Side-chain swaps in a minibinder designed against SepF

The target is the archaeal cell division protein SepF.

Target sequence: MFFSDSIVEFRLFLGVIFLGLMDKMFKKQEDNVDIEEFLNNLDVEEETMVEDADAYVKPISLTGDEDTAMVIAELRKGNIILLNIGDLSKRNAIKLRDLVKQIRNVADEINGDIARISTERILVTPAKVKIIKRKE

Starting minibinder sequence: DEDDEEDASLRRIRAQLDALLEGILPDADVEAFARDVRDDDGDDYRVRVIRITNPADGDDDGASIAILIEEYPARR

The predicted pose of the binder on its target:
Amino acid sequence: MFFSDSIVEFRLFLGVIFLGLMDKMFKKQEDNVDIEEFLNNLDVEEETMVEDADAYVKPISLTGDEDTAMVIAELRKGNIILLNIGDLSKRNAIKLRDLVKQIRNVADEINGDIARISTERILVTPAKVKIIKRKE
Amino acid sequence: DEDDEEDASLRRIRAQLDALLEGILPDADVEAFARDVRDDDGDDYRVRVIRITNPADGDDDGASIAILIEEYPARR
């Protein structure tokens, strides 16, 4: 049975996210903001912000579907992938294009990026990491 | 100092890329630096940049790849 209470909880959840953004904005005005007094007057459990995991660069050789799933999982973890396509590019270029297309689709979905950096290497980046080429 | 810790993370990623690319792009130059950027609201934020420059691609066709890692606003 649906109640108006479910809508209220959804709005409260959005309000908590908005307060987190406001808190970051207030840090920029440190001279004019009594942030220390504000925090002292709150009954606060220190919210652990979702901490940025340290990004790692992980080399993965792309040989088949299992490796593709591993690449996607690492991208969703926030890691940078240095993809080795040398084996598949020689054995089965059609399969290579299919797998790279799948990886590109995921990278696009998460607002990451993908770029070929050499004949046999592709760089795939997660969200918040962009690849800028000097030349079009 | 907080800048040193940010630099440590950036140096780690740069070192990983440099090691991985050594056998692939041995002539490539891997640079890592932080760049302060100001948005339209006047807020400062820091972008970590890793630039890979491969001279084998030539000047006119030169392929410099920069990896930008966006950060939250910078602290004073």
């Amino acid at each position: 049975m649906f109640f108006s209470d479910s809508i209220v909880e959804f709005r409260l959840f959005l309000g908590v996210i908005f307060l987190g953004l406001m808190d970051k904005m207030f840090k920029k005005q440190e001279d004019n903001v009594d942030i220390e007094e504000f925090l002292n007057n709150l009954d606060v459990e220190e919210e652990t912000m979702v901490e940025d995991a340290d990004a790692y660069v992980k080399p993965i050789s792309l040989t088949g579907d299992e490796d593709t799933a591993m690449v996607i999982a690492e991208l969703r973890k926030g890691n940078i992938i240095l993809l080795n396509i040398g084996d598949l590019s020689k054995r089965n270029a059609i399969k290579l294009r299919d797998l790279v297309k799948q990886i590109r689709n995921v990278a696009d979905e998460i607002n990451g990026d993908i770029a070929r950096i050499s004949t046999e290497r592709i760089l795939v980046t997660p969200a918040k990491v962009k690849i800028i080429k000097r030349k079009e | 100092d907080e800048d040193d810790e940010e630099d440590a993370s950036l140096r780690r990623i740069r070192a990983q890329l440099d090691a991985l690319l050594e056998g692939i792009l041995p002539d490539a130059d891997v640079e890592a630096f932080a760049r302060d950027v100001r948005d339209d609201d006047g807020d400062d934020y820091r972008v970590r940049v890793i630039r890979i420059t491969n001279p084998a691609d030539g000047d006119d066709d030169g392929a410099s790849i920069a990896i930008l890692i966006e950060e939250y606003p910078a602290r004073r």

Every statement about binding rests on a prediction, and structures and outcomes alike are computed rather than measured.

1. With D1S, the predicted grip on the target tightens. Neither aspartate nor serine keeps hold of the target from the binder's N-terminus. The binder settles differently, and its R12 trades packing against target D54 for target Y56. Any benefit of removing the charge is presumably indirect. D1S enters the working design.

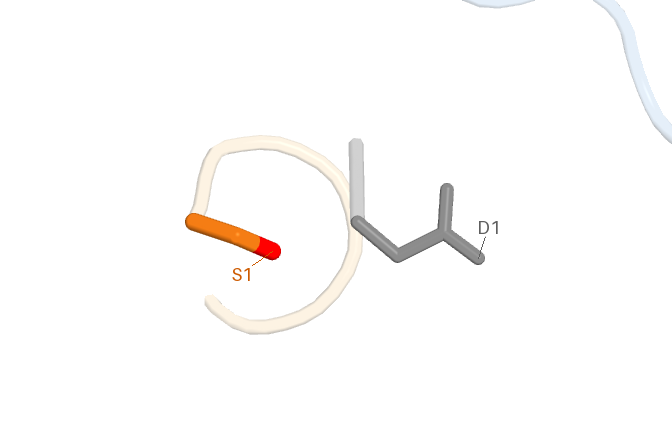
D1S, with the old binder laid onto the new pose and no target residue near enough to draw; close-ups show old side chains in gray, new ones in orange and target residues in blue. Here and below, any dashes link polar atoms that lie close in one sampled model; some don't hold up in repeat predictions, and the text doesn't count them.

2. F33W is computed to impair binding. Neither ring makes lasting contact with the target from this site in the binder's first strand, yet the binder's placement changes. The contacts do not explain the loss, and F33 stays.

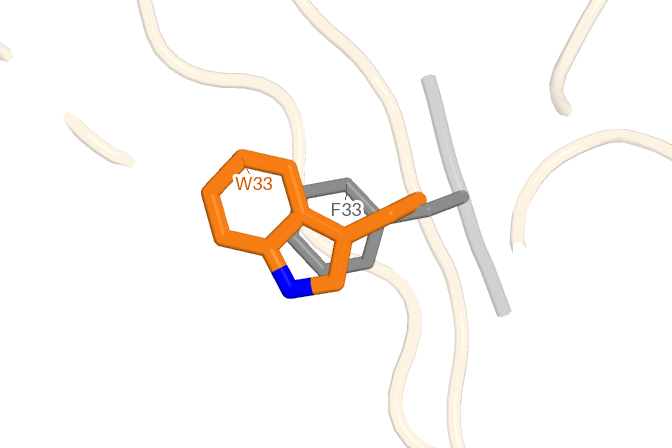
F33W, with the old binder laid onto the new pose and no target residue close enough to show.

3. The expectation for E2A, G62A and A66R together is weaker binding. In the working design, the binder's helical E2 is free of the target, its loop residue G62 grazes target I117, and its third-strand A66 lies against target I132 and shares a backbone hydrogen bond with it. The variant cannot be placed reliably. Arginine may be unwelcome beside a target strand rich in lysine and arginine, but no swap is isolated, and none is kept.

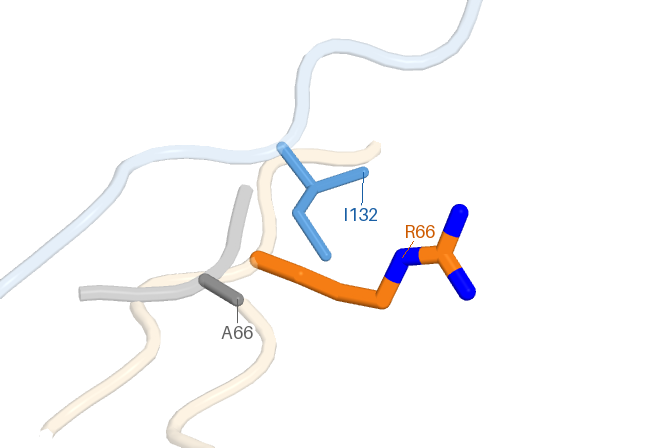
A66R beside target I132.

4. For E2R with R35F, the prediction is reduced binding. Binder E2 has no stable partner on the target, and first-strand R35 only brushes target F38. The variant's placement is too uncertain to reveal new contacts, so the cause remains open. Both swaps are dropped.

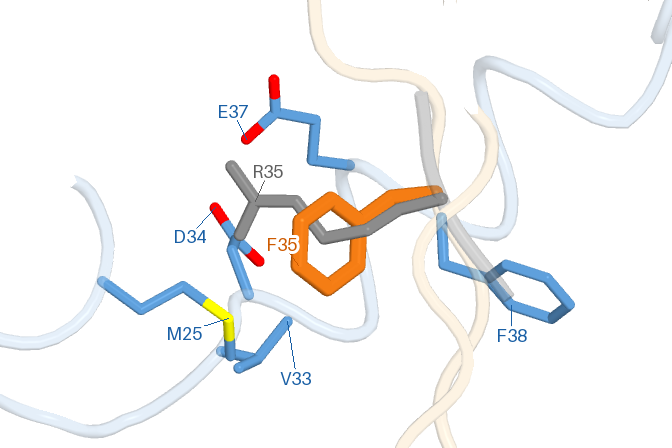
R35F near target E37 and F38, with the variant laid onto the earlier design's pose.

5. Relative to the working design, L68F makes a poorer predicted binder. In the binder's third strand, L68 hydrogen-bonds through its backbone to target K130 and rests its side chain on target I132. Phenylalanine yields no dependable model of the complex, perhaps because a rigid ring is too bulky beside the paired strands. Leucine is retained.

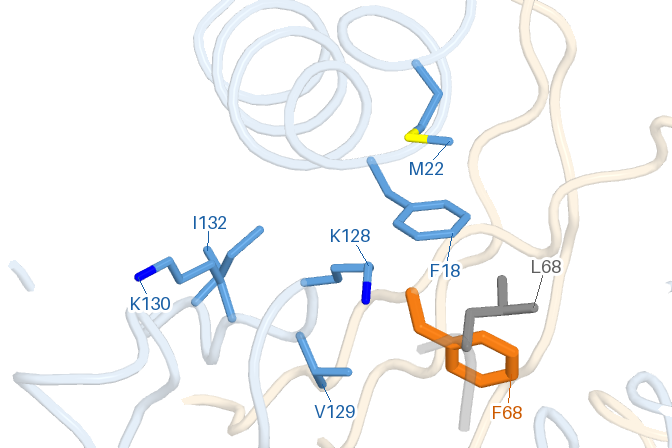
L68F among target K128, V129, K130 and I132.

6. Given I65W, the binder is expected to bind about as well as before. Its third-strand I65 touches target I117 and K133, and the larger tryptophan keeps both while reaching target I131. The site evidently has room for a ring, although the binder moves and the added contact brings no clear gain. The working design is unchanged.

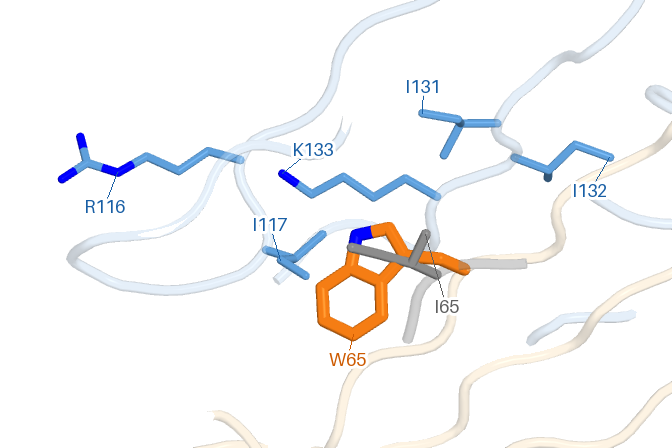
I65W with target I117, I131 and K133.

7. With D60M, A66E and E70N, the modelled grip tightens. Binder loop position 60 stays clear of the target as either residue. Binder E66 and N70, in the third strand and the loop after it, preserve backbone hydrogen bonds to target I132 and K128 respectively, but no longer pack against them. As the binder repositions, its I65 lets go of target K133 and its I69 of target V129. Glutamate may suit the basic target strand, but these contacts do not account for the gain or single out a swap. All three are carried forward.

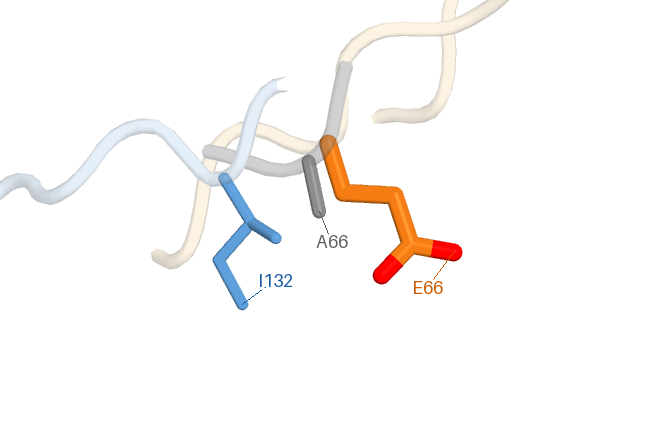
A66E next to target I132.

8. Q16L with M60D is computed to impair binding. The binder's helical Q16 lies against target Y56 and V57 and hydrogen-bonds to the V57 backbone. Leucine keeps the packing but has no polar group for that bond. In the altered complex, binder R12 also loses its bond to the backbone of target A55, while binder I69 regains target V129. The lost bonds are a plausible cause, though the restored aspartate at 60, still out of contact, may contribute. Neither swap is adopted.

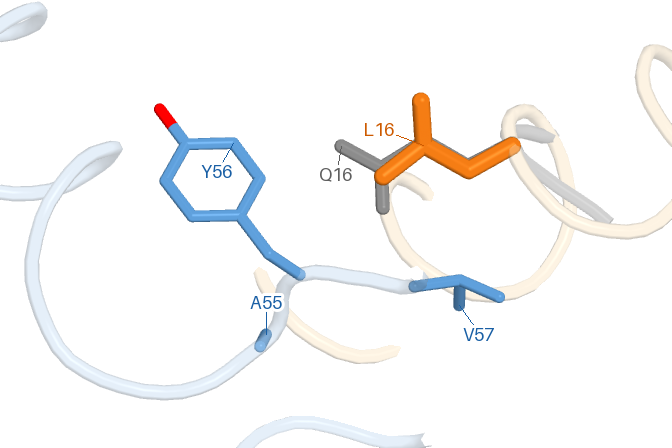
Q16L by target A55, Y56 and V57, with the old binder laid onto the new pose.

9. The expectation for I67V is much weaker binding. From the binder's third strand, I67 presses against target L123. Valine, one carbon shorter, merely skims target L123, V129, K130 and I131, which suggests an underfilled hydrophobic site. A salt bridge from binder R12 to target D54 and packing of binder I69 against target V129 do not compensate. I67 stays.

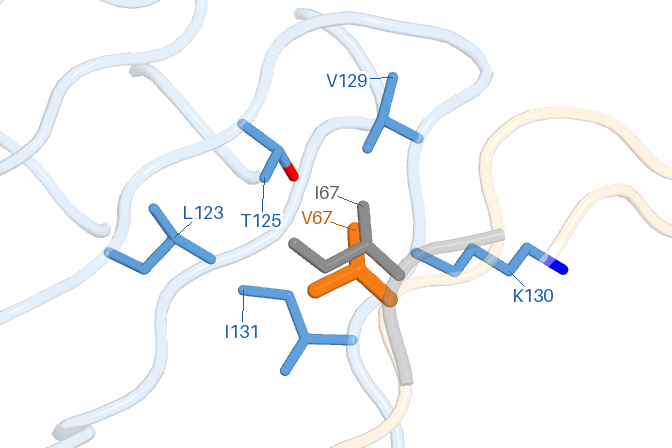
I67V amid target L123, V129, K130 and I131.

10. For I65W with L68V, the prediction is enhanced binding. Binder I65 now touches only target I117, and tryptophan adds target I131 and K133. Binder V68 keeps leucine's backbone bond to target K130 and its contact with target I132. Since I65W alone was neutral earlier, valine's preference for strands may matter, but the surrounding sequence has changed and the credit cannot be divided. Both swaps join the working design.

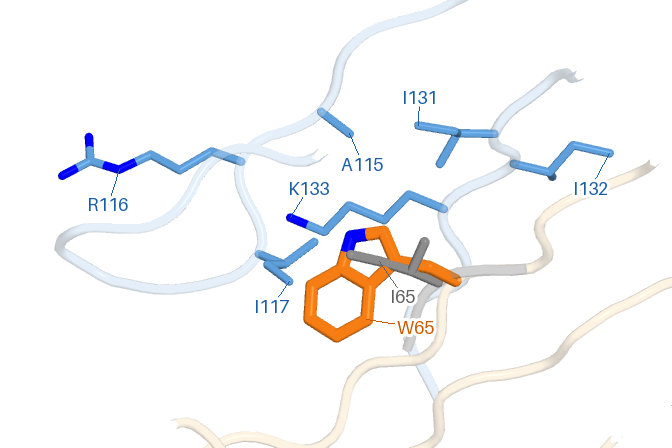
I65W with target I117, I131, I132 and K133.

11. Relative to the working design, L20I makes a far poorer predicted binder. Both isomers reach target V57, P59 and L82 from the binder's helix, so the partners alone explain nothing. Isoleucine branches closer to the backbone, which may suit the helix less well or spoil a close fit. L20 is kept.

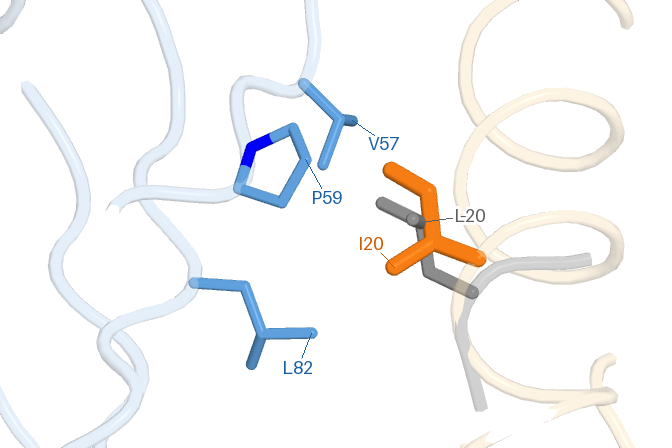
L20I against target V57, P59 and L82.

12. Given I24Y, W65E and E66Y, the binder is expected to bind far worse. In the working design, its helical I24 leans on target R121, and its W65 covers target I117, I131 and K133. Its E66 bonds to the backbone of target I132 and by now forms a salt bridge with target R134. The variant has no trustworthy placement. Putting a charge on a largely hydrophobic patch and removing a salt bridge could each be costly, as could the ring at 24. All three swaps are discarded.

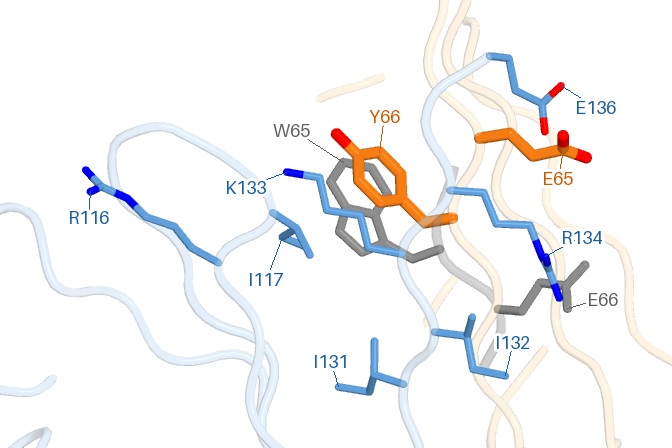
W65E and E66Y near target I117, I131, K133 and R134, with the variant laid onto the earlier design's pose.

13. With Q16Y, the predicted grip loosens. Tyrosine on the binder's helix still touches target V57, but gives up target Y56 and the hydrogen bond to the V57 backbone. The binder moves, its R12 losing the bond to target A55 and its L20 leaving target P59. New contacts from binder I24, I52 and D59 to target L82, I117 and T119, respectively, do not make up the difference. Together with the leucine variant, this suggests that glutamine's amide helps position the helix. Q16 remains.

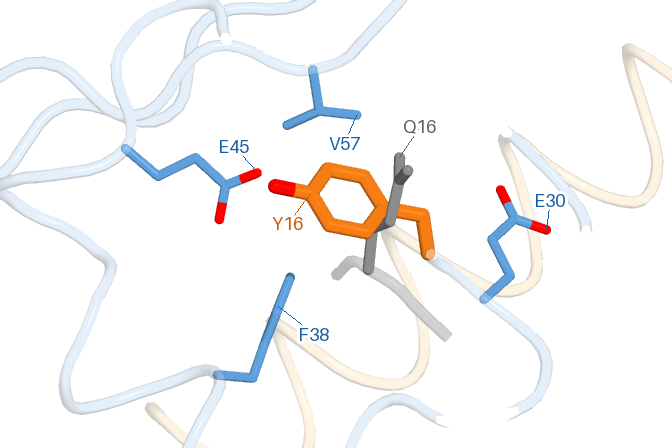
Q16Y near target F38, E45 and V57, with the old binder laid onto the new pose.

14. I13F with G62A is computed to impair binding severely. The binder's helical I13 lightly touches target A55, V57 and I80, whereas phenylalanine sits firmly against target Y56, V57 and I80. In the binder's loop, G62 grazes target K135 and E136, and alanine forms a backbone hydrogen bond with the latter. Binder L25 also meets target S118, but binder R12 loses its bond to target A55. The ring may displace the helix, or the loop may need glycine's flexibility. Neither swap is kept.

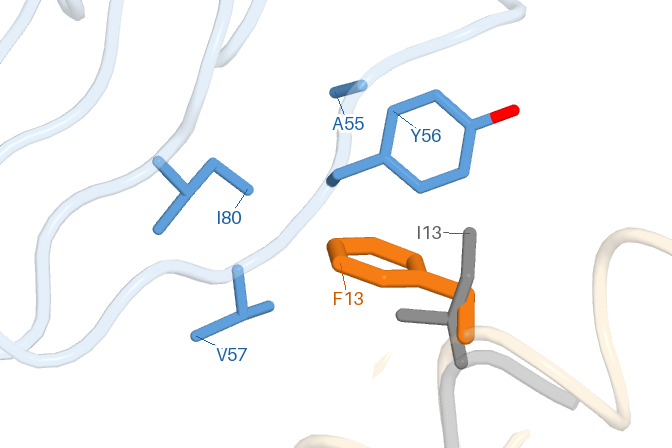
I13F against target A55, Y56, V57 and I80, with the old binder laid onto the new pose.

15. The expectation for S64T is stronger binding. Both residues pair the backbone of the binder's third strand with target R134, and with threonine, binder G62 gains a backbone hydrogen bond to target E136. Threonine favors extended conformations and may steady this end of the pairing. S64T is carried forward.

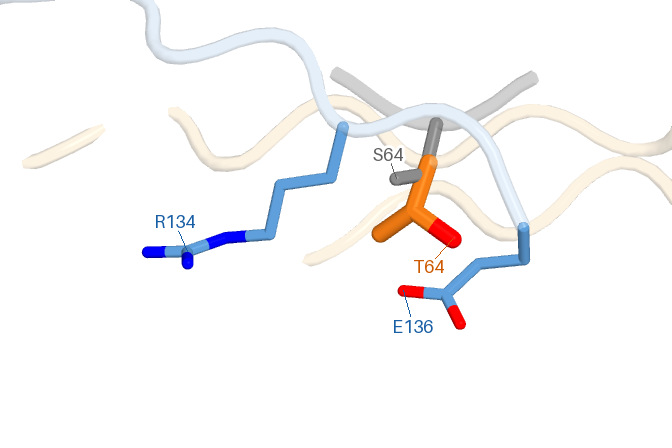
S64T near target R134 and E136, with the old binder laid onto the new pose.

16. For L20I, L21D and I24A, all in the binder's helix, the prediction is sharply reduced binding. Binder I20 retains target P59 and L82 but loses V57, and binder D21 abandons leucine's light touch on target L82 and I117. Binder A24 replaces packing against target R121 with a backbone hydrogen bond to it. The binder's R12 and I13 release target A55, and its Q16 stops packing against target V57. New links from binder R12, L25 and N54 to target D54, L82 and I117, respectively, do not offset this. L20I was very costly alone, so the part played by the other swaps is unknown. None is adopted.

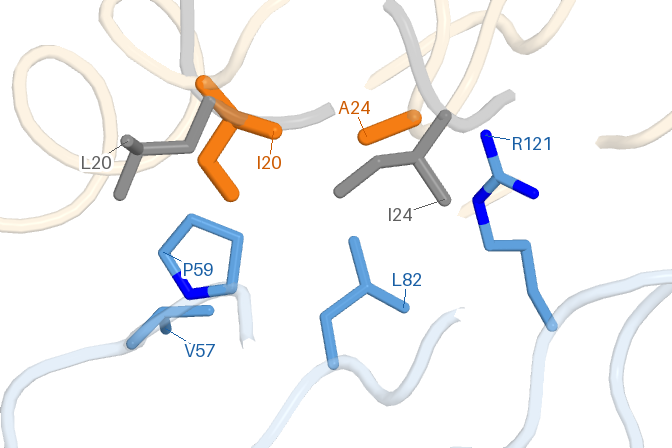
L20I and I24A by target V57, P59, L82 and R121, with the old binder laid onto the new pose.

The best design overall is the variant from paragraph 15, carrying D1S, D60M, S64T, I65W, A66E, L68V and E70N. It is predicted to bind far better than the starting design, and its interface is modelled with confidence.

Final sequence: SEDDEEDASLRRIRAQLDALLEGILPDADVEAFARDVRDDDGDDYRVRVIRITNPADGDMDGATWEIVINEYPARR

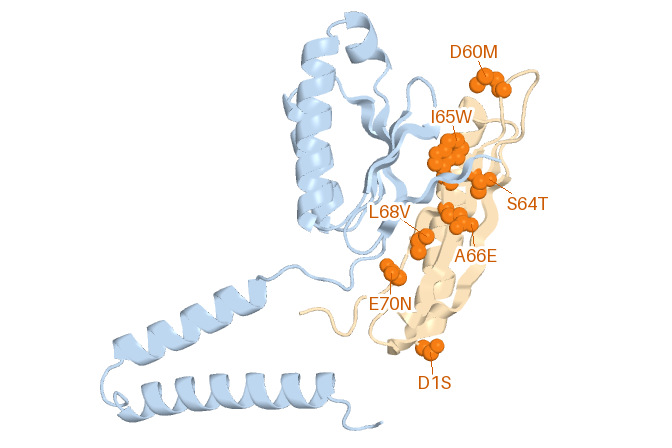
The final complex, with the target in pale blue, the binder in pale orange and side chains that differ from the start as orange spheres.

Against SepF, the predictions favor a binder that pairs a strand with the target and lays a helix alongside. Binder positions 62, 64, 66, 68 and 70 make backbone hydrogen bonds to target E136, R134, I132, K130 and K128, respectively. Threonine is preferred to serine at 64, while glutamate at 66, which pairs with the charge of target R134, and valine at 68 belong to favorable combinations. The intervening binder side chains are best hydrophobic: isoleucine or tryptophan at 65 against target I117, isoleucine at 67 against target L123, and isoleucine at 69 against target V129.

On the binder's helix, the predictions favor R12 and Q16 hydrogen-bonded to the backbones of target A55 and V57, and leucine at 20 against target V57, P59 and L82. Aliphatic side chains at binder positions 13, 17 and 24 complete this face. The clearest swaps to avoid are valine at 67 and isoleucine at 20, followed by tyrosine at 16, phenylalanine at 68 and tryptophan at 33. Phenylalanine at 13, leucine at 16, glutamate at 65 and arginine or tyrosine at 66 are suspect only as parts of unfavorable combinations. Added contacts alone do not ensure better predicted binding, and every variant seen to lose the bond from binder R12 to target A55 fares worse.